# Substitutions in a nanobody designed against ThiS

The target is sulfur carrier protein ThiS from a Verrucomicrobiota bacterium: MKTEMGKIIVNGEMRECLLPCTVADLLKELDLKPTQVVVERNGEVLPKARMASVLLHHGDSVEIILPVAGG

The starting nanobody, numbered sequentially along its chain: QVQLAESGGGLVQAGGSLRLSCAASGRLSSFHYLGWFRQAPGKERDFVAGIFTRDGETYYADSVKGRFTITRDNYKNTLYLQMDSLKPEDTAVYYCKGRTGSGRYGGGYSVWGQGTLVTVSS

Predicted complex (target, then binder):
Amino acid sequence: MKTEMGKIIVNGEMRECLLPCTVADLLKELDLKPTQVVVERNGEVLPKARMASVLLHHGDSVEIILPVAGG
Amino acid sequence: QVQLAESGGGLVQAGGSLRLSCAASGRLSSFHYLGWFRQAPGKERDFVAGIFTRDGETYYADSVKGRFTITRDNYKNTLYLQMDSLKPEDTAVYYCKGRTGSGRYGGGYSVWGQGTLVTVSS
């Protein structure tokens, strides 16, 4: 699988990165652990167990949400 | 919170055209990013086209470049997707997305429409 520089949208900001990459790779780049966040890819919640296997591609929209307890 | 509603889907023969509309209940300019995504049966939701509202920069998935055009009309508060040279593989439910604000974790929010079905027959 070849990687190339591409663009994804993370919390509304464009981010250039080598794609494809896994969601876990993105979180590591952002200094976040899968246990800290809820991730939606293109509007669909991604279970933690799938973050290391799901690939991001050019144009994907990633929402990273820090959950608020009780809220 | 501004809401989004898609319309314009339908049945069209391959090679045909459709224009999708995404109407906002408030100002489109309140969204920093607007986009179209689609989900074919049995598949994940995939990016189609996007636009950043500040500078008007547009982005397209490789599979639709040259065939699809994203535009907006701030006076009508409507985002459009012009779809030309349609193929059966374009069959999907099409979703409109708006993202308010930008920033790190916890800034702004995303809004999705309910979707409009496009069926392209061969």
């Amino acid at each position: 699988m070849k990687t190339e520089m591409g663009k994804i949208i993370v919390n509304g900001e464009m981010r250039e990165c080598l794609l494809p990459c896994t969601v876990a790779d993105l979180l590591k780049e952002l200094d976040l652990k899968p246990t800290q966040v809820v991730v939606e890819r293109n509007g669909e919640v991604l279970p933690k167990a799938r973050m290391a296997s799901v690939l991001l591609h050019h144009g994907d929209s990633v929402e990273i949400i820090l959950p608020v307890a009780g809220g | 919170q501004v809401q989004l509603a898609e319309s314009g889907g339908g049945l069209v023969q391959a090679g045909g055209s459709l224009r999708l509309s995404c109407a906002a209940s408030g100002r489109l300019s309140s969204f920093h990013y607007l986009g179209w995504f689609r989900q074919a049966p049995g598949k994940e939701r995939d990016f189609v086209a996007g636009i950043f509202t500040r500078d008007g920069e547009t982005y397209y998935a490789d599979s639709v470049k040259g065939r699809f055009t994203i535009t907006r009309d701030n006076y009508k508060n409507t985002l459009y997707l012009q779809m030309d040279s349609l193929k059966p593989e374009d069959t999907a439910v099409y979703y409109c997305k708006g993202r308010t604000g930008s920033g790190r974790y916890g800034g702004g929010y995303s809004v999705w429409g309910q979707g409009t079905l496009v069926t392209v027959s061969s």

Every structure and binding effect here is a computed prediction, not a measurement.

Round 1. The starting nanobody is the first parent sequence. Its CDR3 residue Arg99 forms a salt bridge with target Glu63 and hydrogen-bonds to the target's Asn11 backbone. Is R99F predicted to disrupt association? Result: Yes. The complex can no longer be modelled reliably. Phenylalanine offers neither charge nor a side-chain hydrogen-bond donor, a likely explanation.

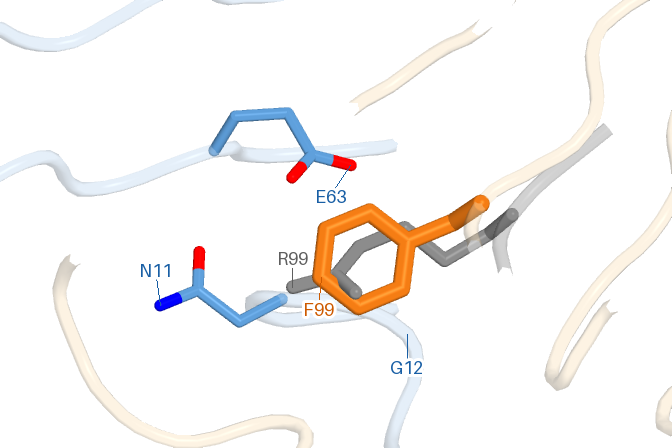
R99F beside target Asn11, Gly12 and Glu63, with the old side chain gray, the new one orange and target residues blue. Here and below, any dashes link polar atoms that lie close in one sampled model; only those that persist from model to model count as bonds in the text.

Round 2. Tyr105, in CDR3, lies against target Leu32, Ile64 and Leu66. Is the Y105D variant's predicted binding stronger or weaker? Result: Neither; about equal. Aspartate leaves this hydrophobic patch, while binder Gly103 gains a backbone hydrogen bond with target Asn11. The ring's packing seems dispensable, or is compensated.

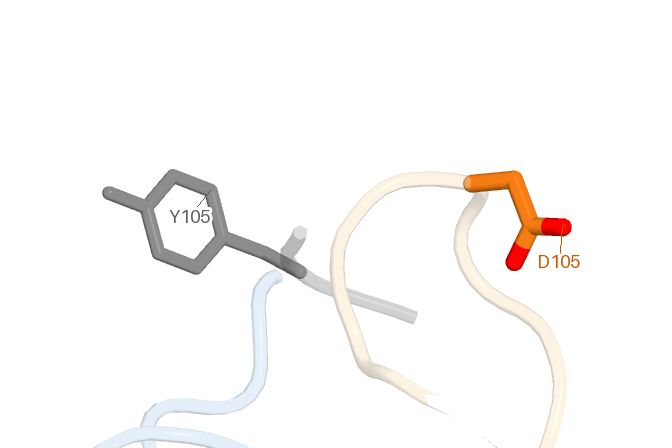
Y105D, with the old binder laid onto the new pose and no target residue near enough to draw.

Round 3. Ser102, in CDR3, has no lasting contact with the target. How does S102Y rate for predicted binding? Result: Neutral, most likely. Tyrosine reaches target Glu13, but that extra contact apparently adds little.

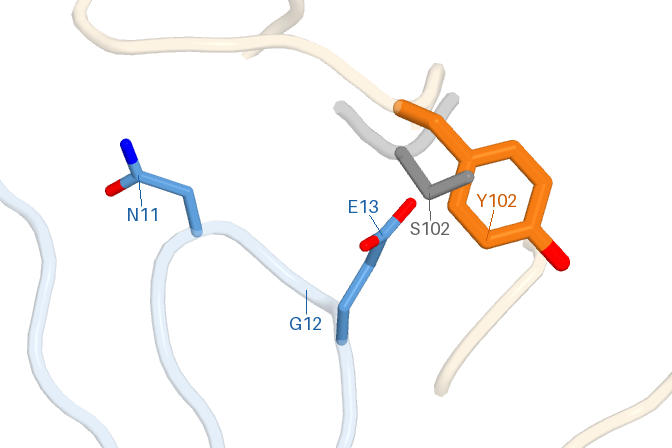
S102Y near target Asn11, Gly12 and Glu13.

Round 4. In CDR3, Gly103 grazes target Asn11 and Tyr105 covers the hydrophobic patch. Is G103L/Y105K expected to disrupt association? Result: No, it is essentially unaffected. Leu103 finds no steady partner, Lys105 touches only target Leu66, and binder His32 loses hold of target Gly12. This stretch of CDR3 appears tolerant.

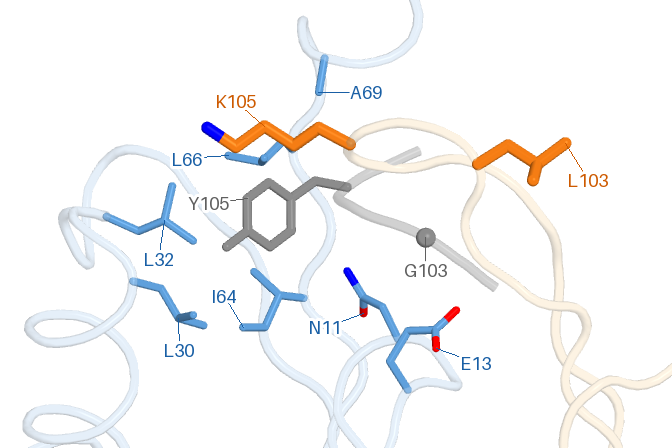
G103L/Y105K with target Asn11, Glu13, Leu32, Ile64 and Leu66 among the residues drawn.

Round 5. Tyr33, in CDR1, rests on target Ile9. Does Y33S make predicted binding stronger or weaker? Result: Neither; about equal. Serine gives up that contact, and binder Lys97 loses its salt bridge to target Glu63. A new backbone hydrogen bond from binder Arg45 to target Glu44 may compensate.

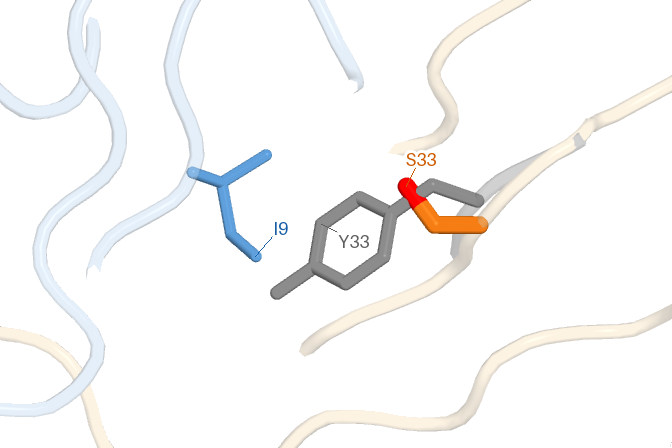
Y33S beside target Ile9.

Round 6. Ser110, in CDR3, hydrogen-bonds to target Glu63. How does S110D rate for predicted binding? Result: Harmful, most likely. No dependable binding arrangement emerges. Placing a carboxylate beside a glutamate probably causes repulsion.

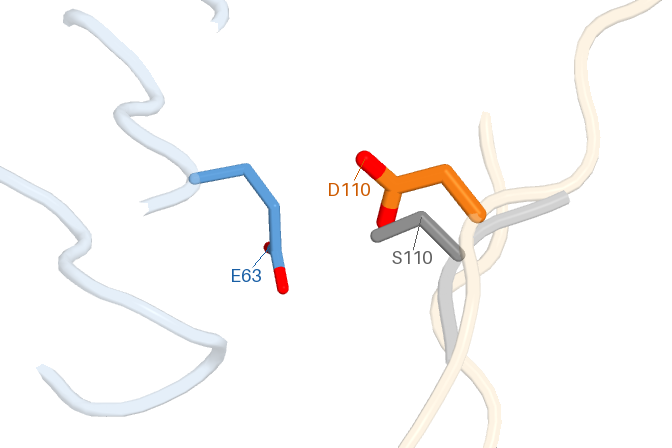
S110D beside target Glu63.

Round 7. Lys97, in CDR3, hydrogen-bonds to target Ser61 and pairs with the charge of target Glu63. Is K97V predicted to disrupt association? Result: Yes. The nanobody's placement becomes uncertain. Short, nonpolar valine can supply neither interaction, which plausibly explains the loss.

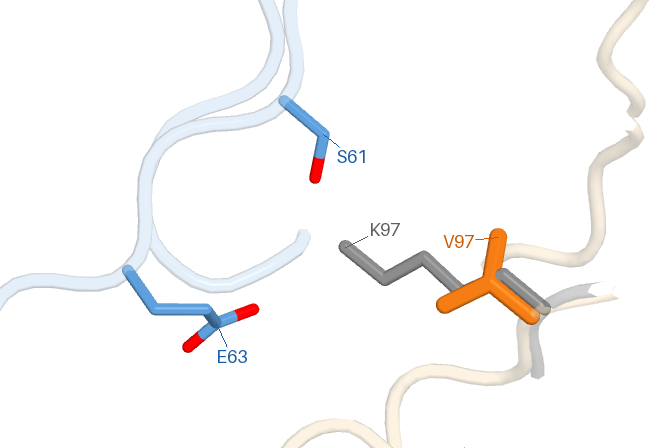
K97V beside target Ser61 and Glu63.

Round 8. His32, in CDR1, touches target Gly12 and hydrogen-bonds to its backbone, while Ser102 has no steady partner. Is predicted binding stronger or weaker with H32N/S102N? Result: Stronger, and the variant becomes the parent sequence. Asn32 keeps the hydrogen bond, Asn102 brushes target Asn11 and Glu13, and binder Ser110 loses its bond to target Glu63. These contacts don't explain the gain, and neither substitution can be credited alone.

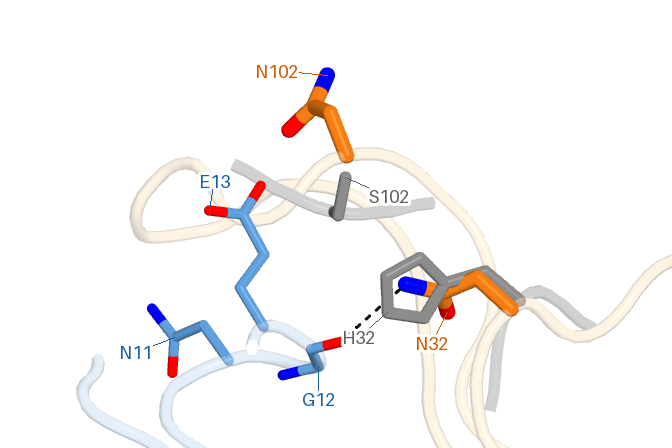
H32N/S102N near target Asn11, Gly12 and Glu13.

Round 9. Phe52, in CDR2, sits against target Ile9 and Met14. How does F52M rate for predicted binding? Result: Beneficial, most likely, so it joins the parent sequence. Methionine keeps only the Met14 contact. A flexible hydrophobic chain may fit these target strands more comfortably than a rigid ring.

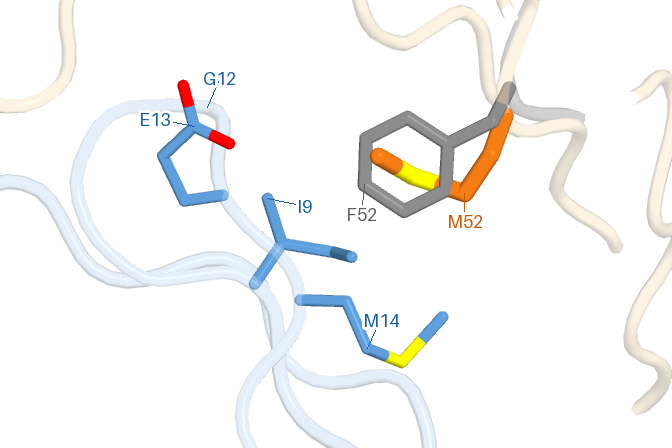
F52M near target Ile9, Gly12, Glu13 and Met14.

Round 10. Binder Asn102 only skims target Asn11 and Glu13. Is N102G expected to disrupt association? Result: No, it is about the same, and Asn102 stays. Glycine still grazes Glu13, and the asparagine side chain appears to contribute little.

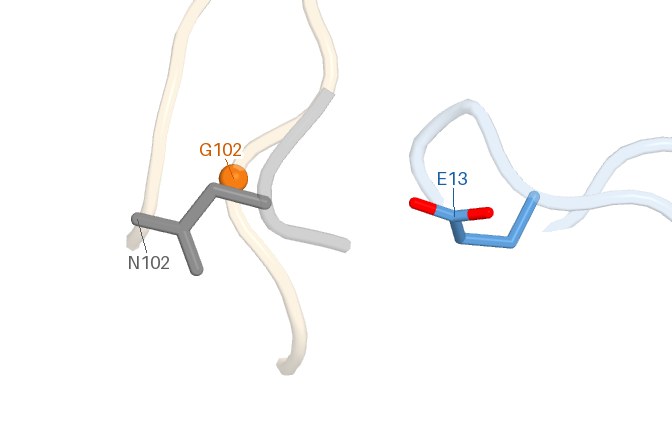
N102G beside target Glu13.

Round 11. Binder Lys97 engages target Ser61 and Glu63, while Ser110 now only brushes that glutamate. Is predicted binding stronger or weaker with K97R/S110T? Result: Much weaker. Arg97 keeps the hydrogen bond and salt bridge but packs less against Ser61, and Thr110 makes no lasting contact. Extra bulk may crowd the site, though either substitution could be responsible.

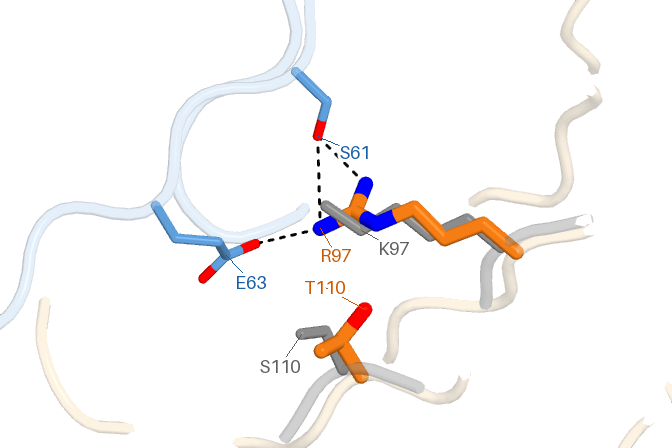
K97R/S110T beside target Ser61 and Glu63.

Round 12. Binder Arg99 now lies along target Asn11, Gly12 and Glu63, retaining its salt bridge. How does R99K rate for predicted binding? Result: Harmful, most likely. Lysine makes the same contacts, so they don't account for the decline. Arginine's broad, flat guanidinium group may fit in a way that charge alone cannot match.

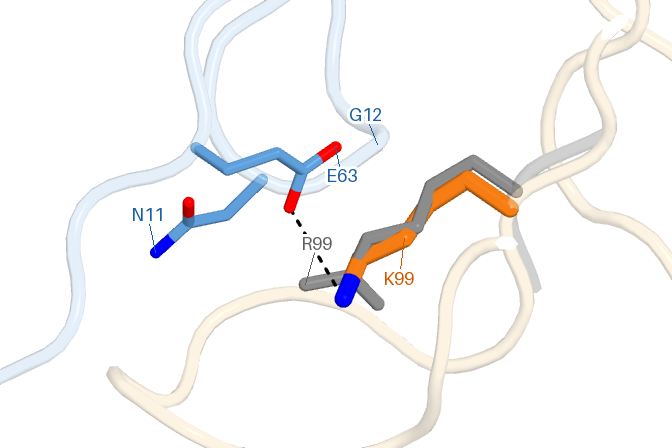
R99K beside target Asn11, Gly12 and Glu63.

Round 13. Tyrosine is next to replace binder Arg99 and its salt bridge to target Glu63. Is R99Y predicted to disrupt association? Result: Yes. The ring touches the same target residues, and binder Ser110 regains its hydrogen bond, but the salt bridge is gone. Packing seems a poor replacement for arginine's charged tip.

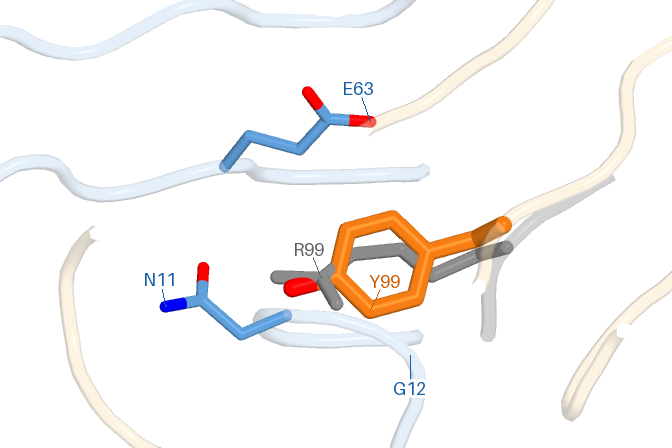
R99Y beside target Asn11, Gly12 and Glu63.

Round 14. Tyr59, in CDR2, has only slight contact with target His58. Does Y59L make predicted binding stronger or weaker? Result: Stronger, and it enters the parent sequence. Leucine nestles against target Lys7 and His58. Binder Glu57 gains contact with target Met14, although binder Phe47 leaves His58. The smaller side chain may let CDR2 settle more snugly.

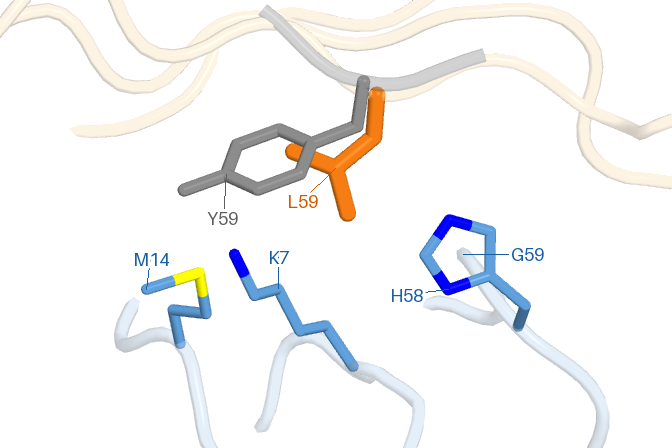
Y59L near target Lys7, Met14, His58 and Gly59.

Round 15. Binder Tyr33 still rests on target Ile9. How does Y33V rate for predicted binding? Result: Neutral, most likely. Valine preserves that contact, while binder Arg45 and Arg99 gain hydrogen bonds and binder Glu57 leaves target Met14. As with serine, the ring seems unnecessary.

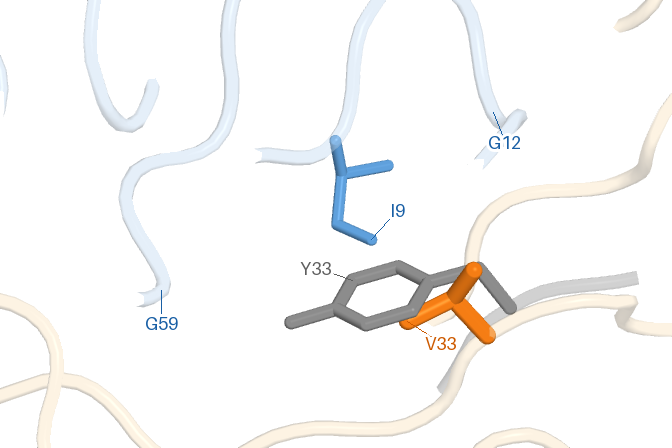
Y33V near target Ile9, Gly12 and Gly59.

Round 16. Binder Leu59 meets target Lys7 and His58, and binder Tyr105 covers the hydrophobic patch. Is L59I/Y105K expected to disrupt association? Result: No, it is essentially unaffected. Ile59 only brushes target Lys7, His58 and Gly59, and Lys105 has no steady partner. Close packing at position 59 may therefore not be the whole reason for leucine's benefit.

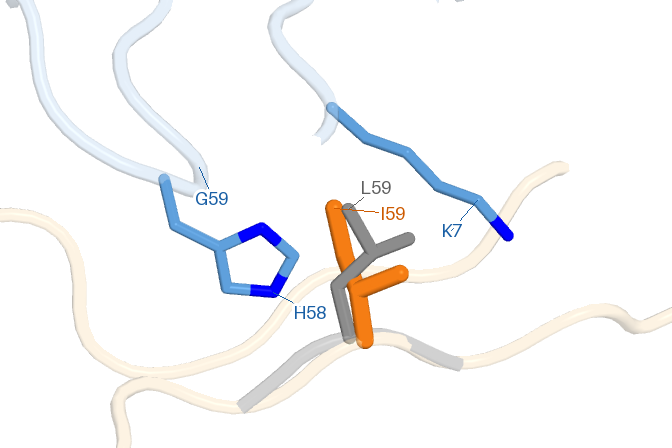
L59I near target Lys7, His58 and Gly59.

Round 17. Glu57, in CDR2, forms a salt bridge with target Lys7 and touches target Met14. Thr100, in CDR3, grazes target Asn11 and Gly12. Is predicted binding stronger or weaker with E57P/T100I? Result: Weaker. Pro57 touches Lys7 and Met14 without pairing charges, Ile100 makes no lasting contact, and binder Arg54 loses its salt bridge to target Glu13. The lost ion pairs may outweigh new contacts elsewhere, but the substitutions can't be judged separately.

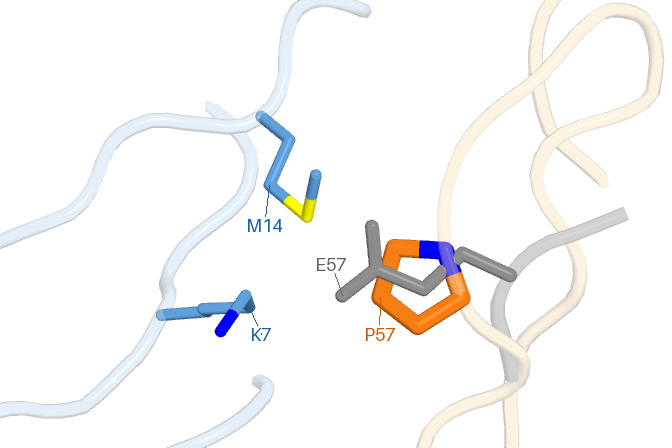
E57P beside target Lys7 and Met14.

Round 18. Binder Arg99 still spans target Asn11, Gly12 and Glu63. How does R99I rate for predicted binding? Result: Very harmful, most likely. Isoleucine reaches only Gly12. Binder Asn32 loses its hydrogen bond and Arg54 its salt bridge, though CDR3 gains hydrogen bonds elsewhere. A short, branched, uncharged side chain seems badly suited to this polar site.

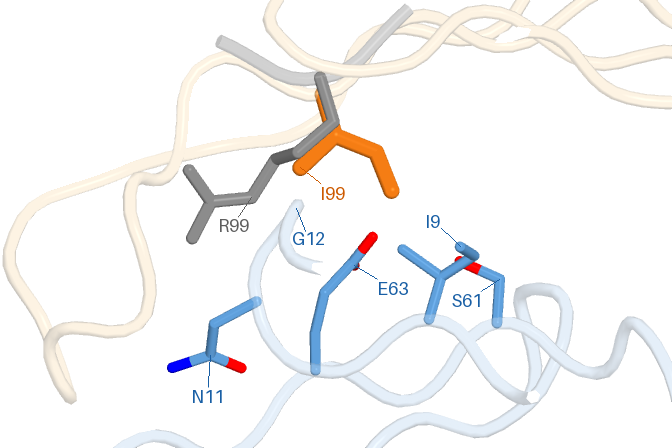
R99I near target Ile9, Asn11, Gly12, Ser61 and Glu63.

Round 19. Binder Asn32 hydrogen-bonds to the backbone of target Gly12. Is N32I predicted to disrupt association? Result: No, it is about the same, and Asn32 stays. Isoleucine leans on target Gly12 and Glu13, which also gain contacts from binder Tyr33 and Met52, respectively. Packing may make up for the lost hydrogen bond.

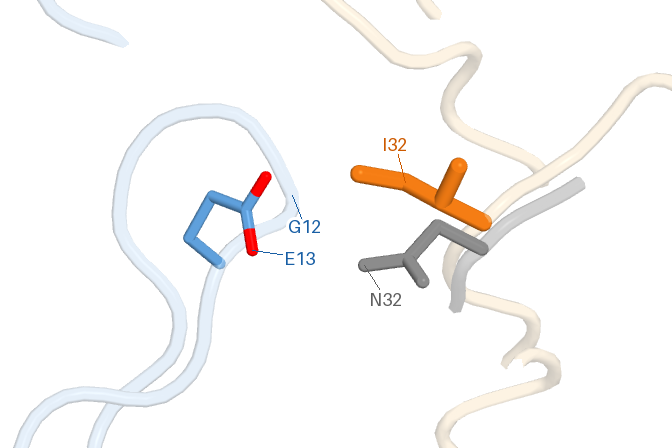
N32I beside target Gly12 and Glu13.

The best design is the parent sequence from round 14, carrying H32N/F52M/Y59L/S102N. It is predicted to bind far better than the starting nanobody, with a confidently modelled interface.

Its sequence is: QVQLAESGGGLVQAGGSLRLSCAASGRLSSFNYLGWFRQAPGKERDFVAGIMTRDGETLYADSVKGRFTITRDNYKNTLYLQMDSLKPEDTAVYYCKGRTGNGRYGGGYSVWGQGTLVTVSS

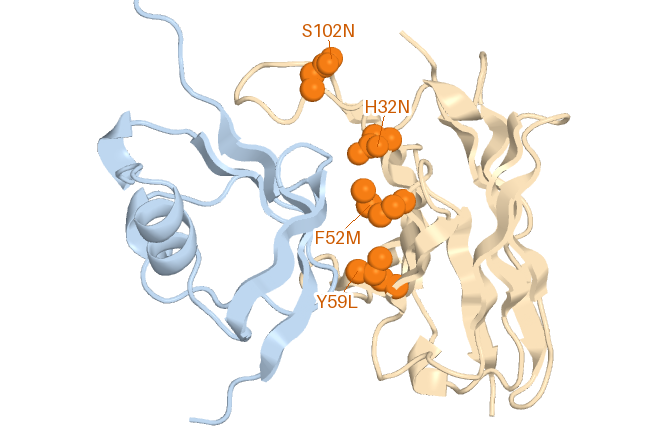
The final complex, with the target pale blue, the binder pale orange and side chains that differ from the start as orange spheres.

What does ThiS want from a binder? Above all, the predictions favor Lys97 and Arg99 facing target Glu63. Every replacement for Arg99 fares worse, even lysine. They argue against valine at binder position 97, aspartate at 110 and the bulkier Arg97/Thr110 pair.

In CDR2, they favor medium-sized hydrophobic side chains over the original rings: Met52 against target Met14, and Leu59 against target Lys7 and His58. The salt bridges from binder Glu57 to target Lys7 and binder Arg54 to target Glu13 look worth keeping, though neither is tested alone. Binder positions 32, 33, 102, 103 and 105 appear more forgiving.

The framework also carries the modelled interface, although no round tests it. Binder Phe37, Arg45 and Trp112 gather around target Asn42, while binder Glu44 and Asp46 pair with target Arg41, and binder Glu44 also with target Arg50. Overall, the predictions favor matched charges and well-fitted side chains over simply adding contact.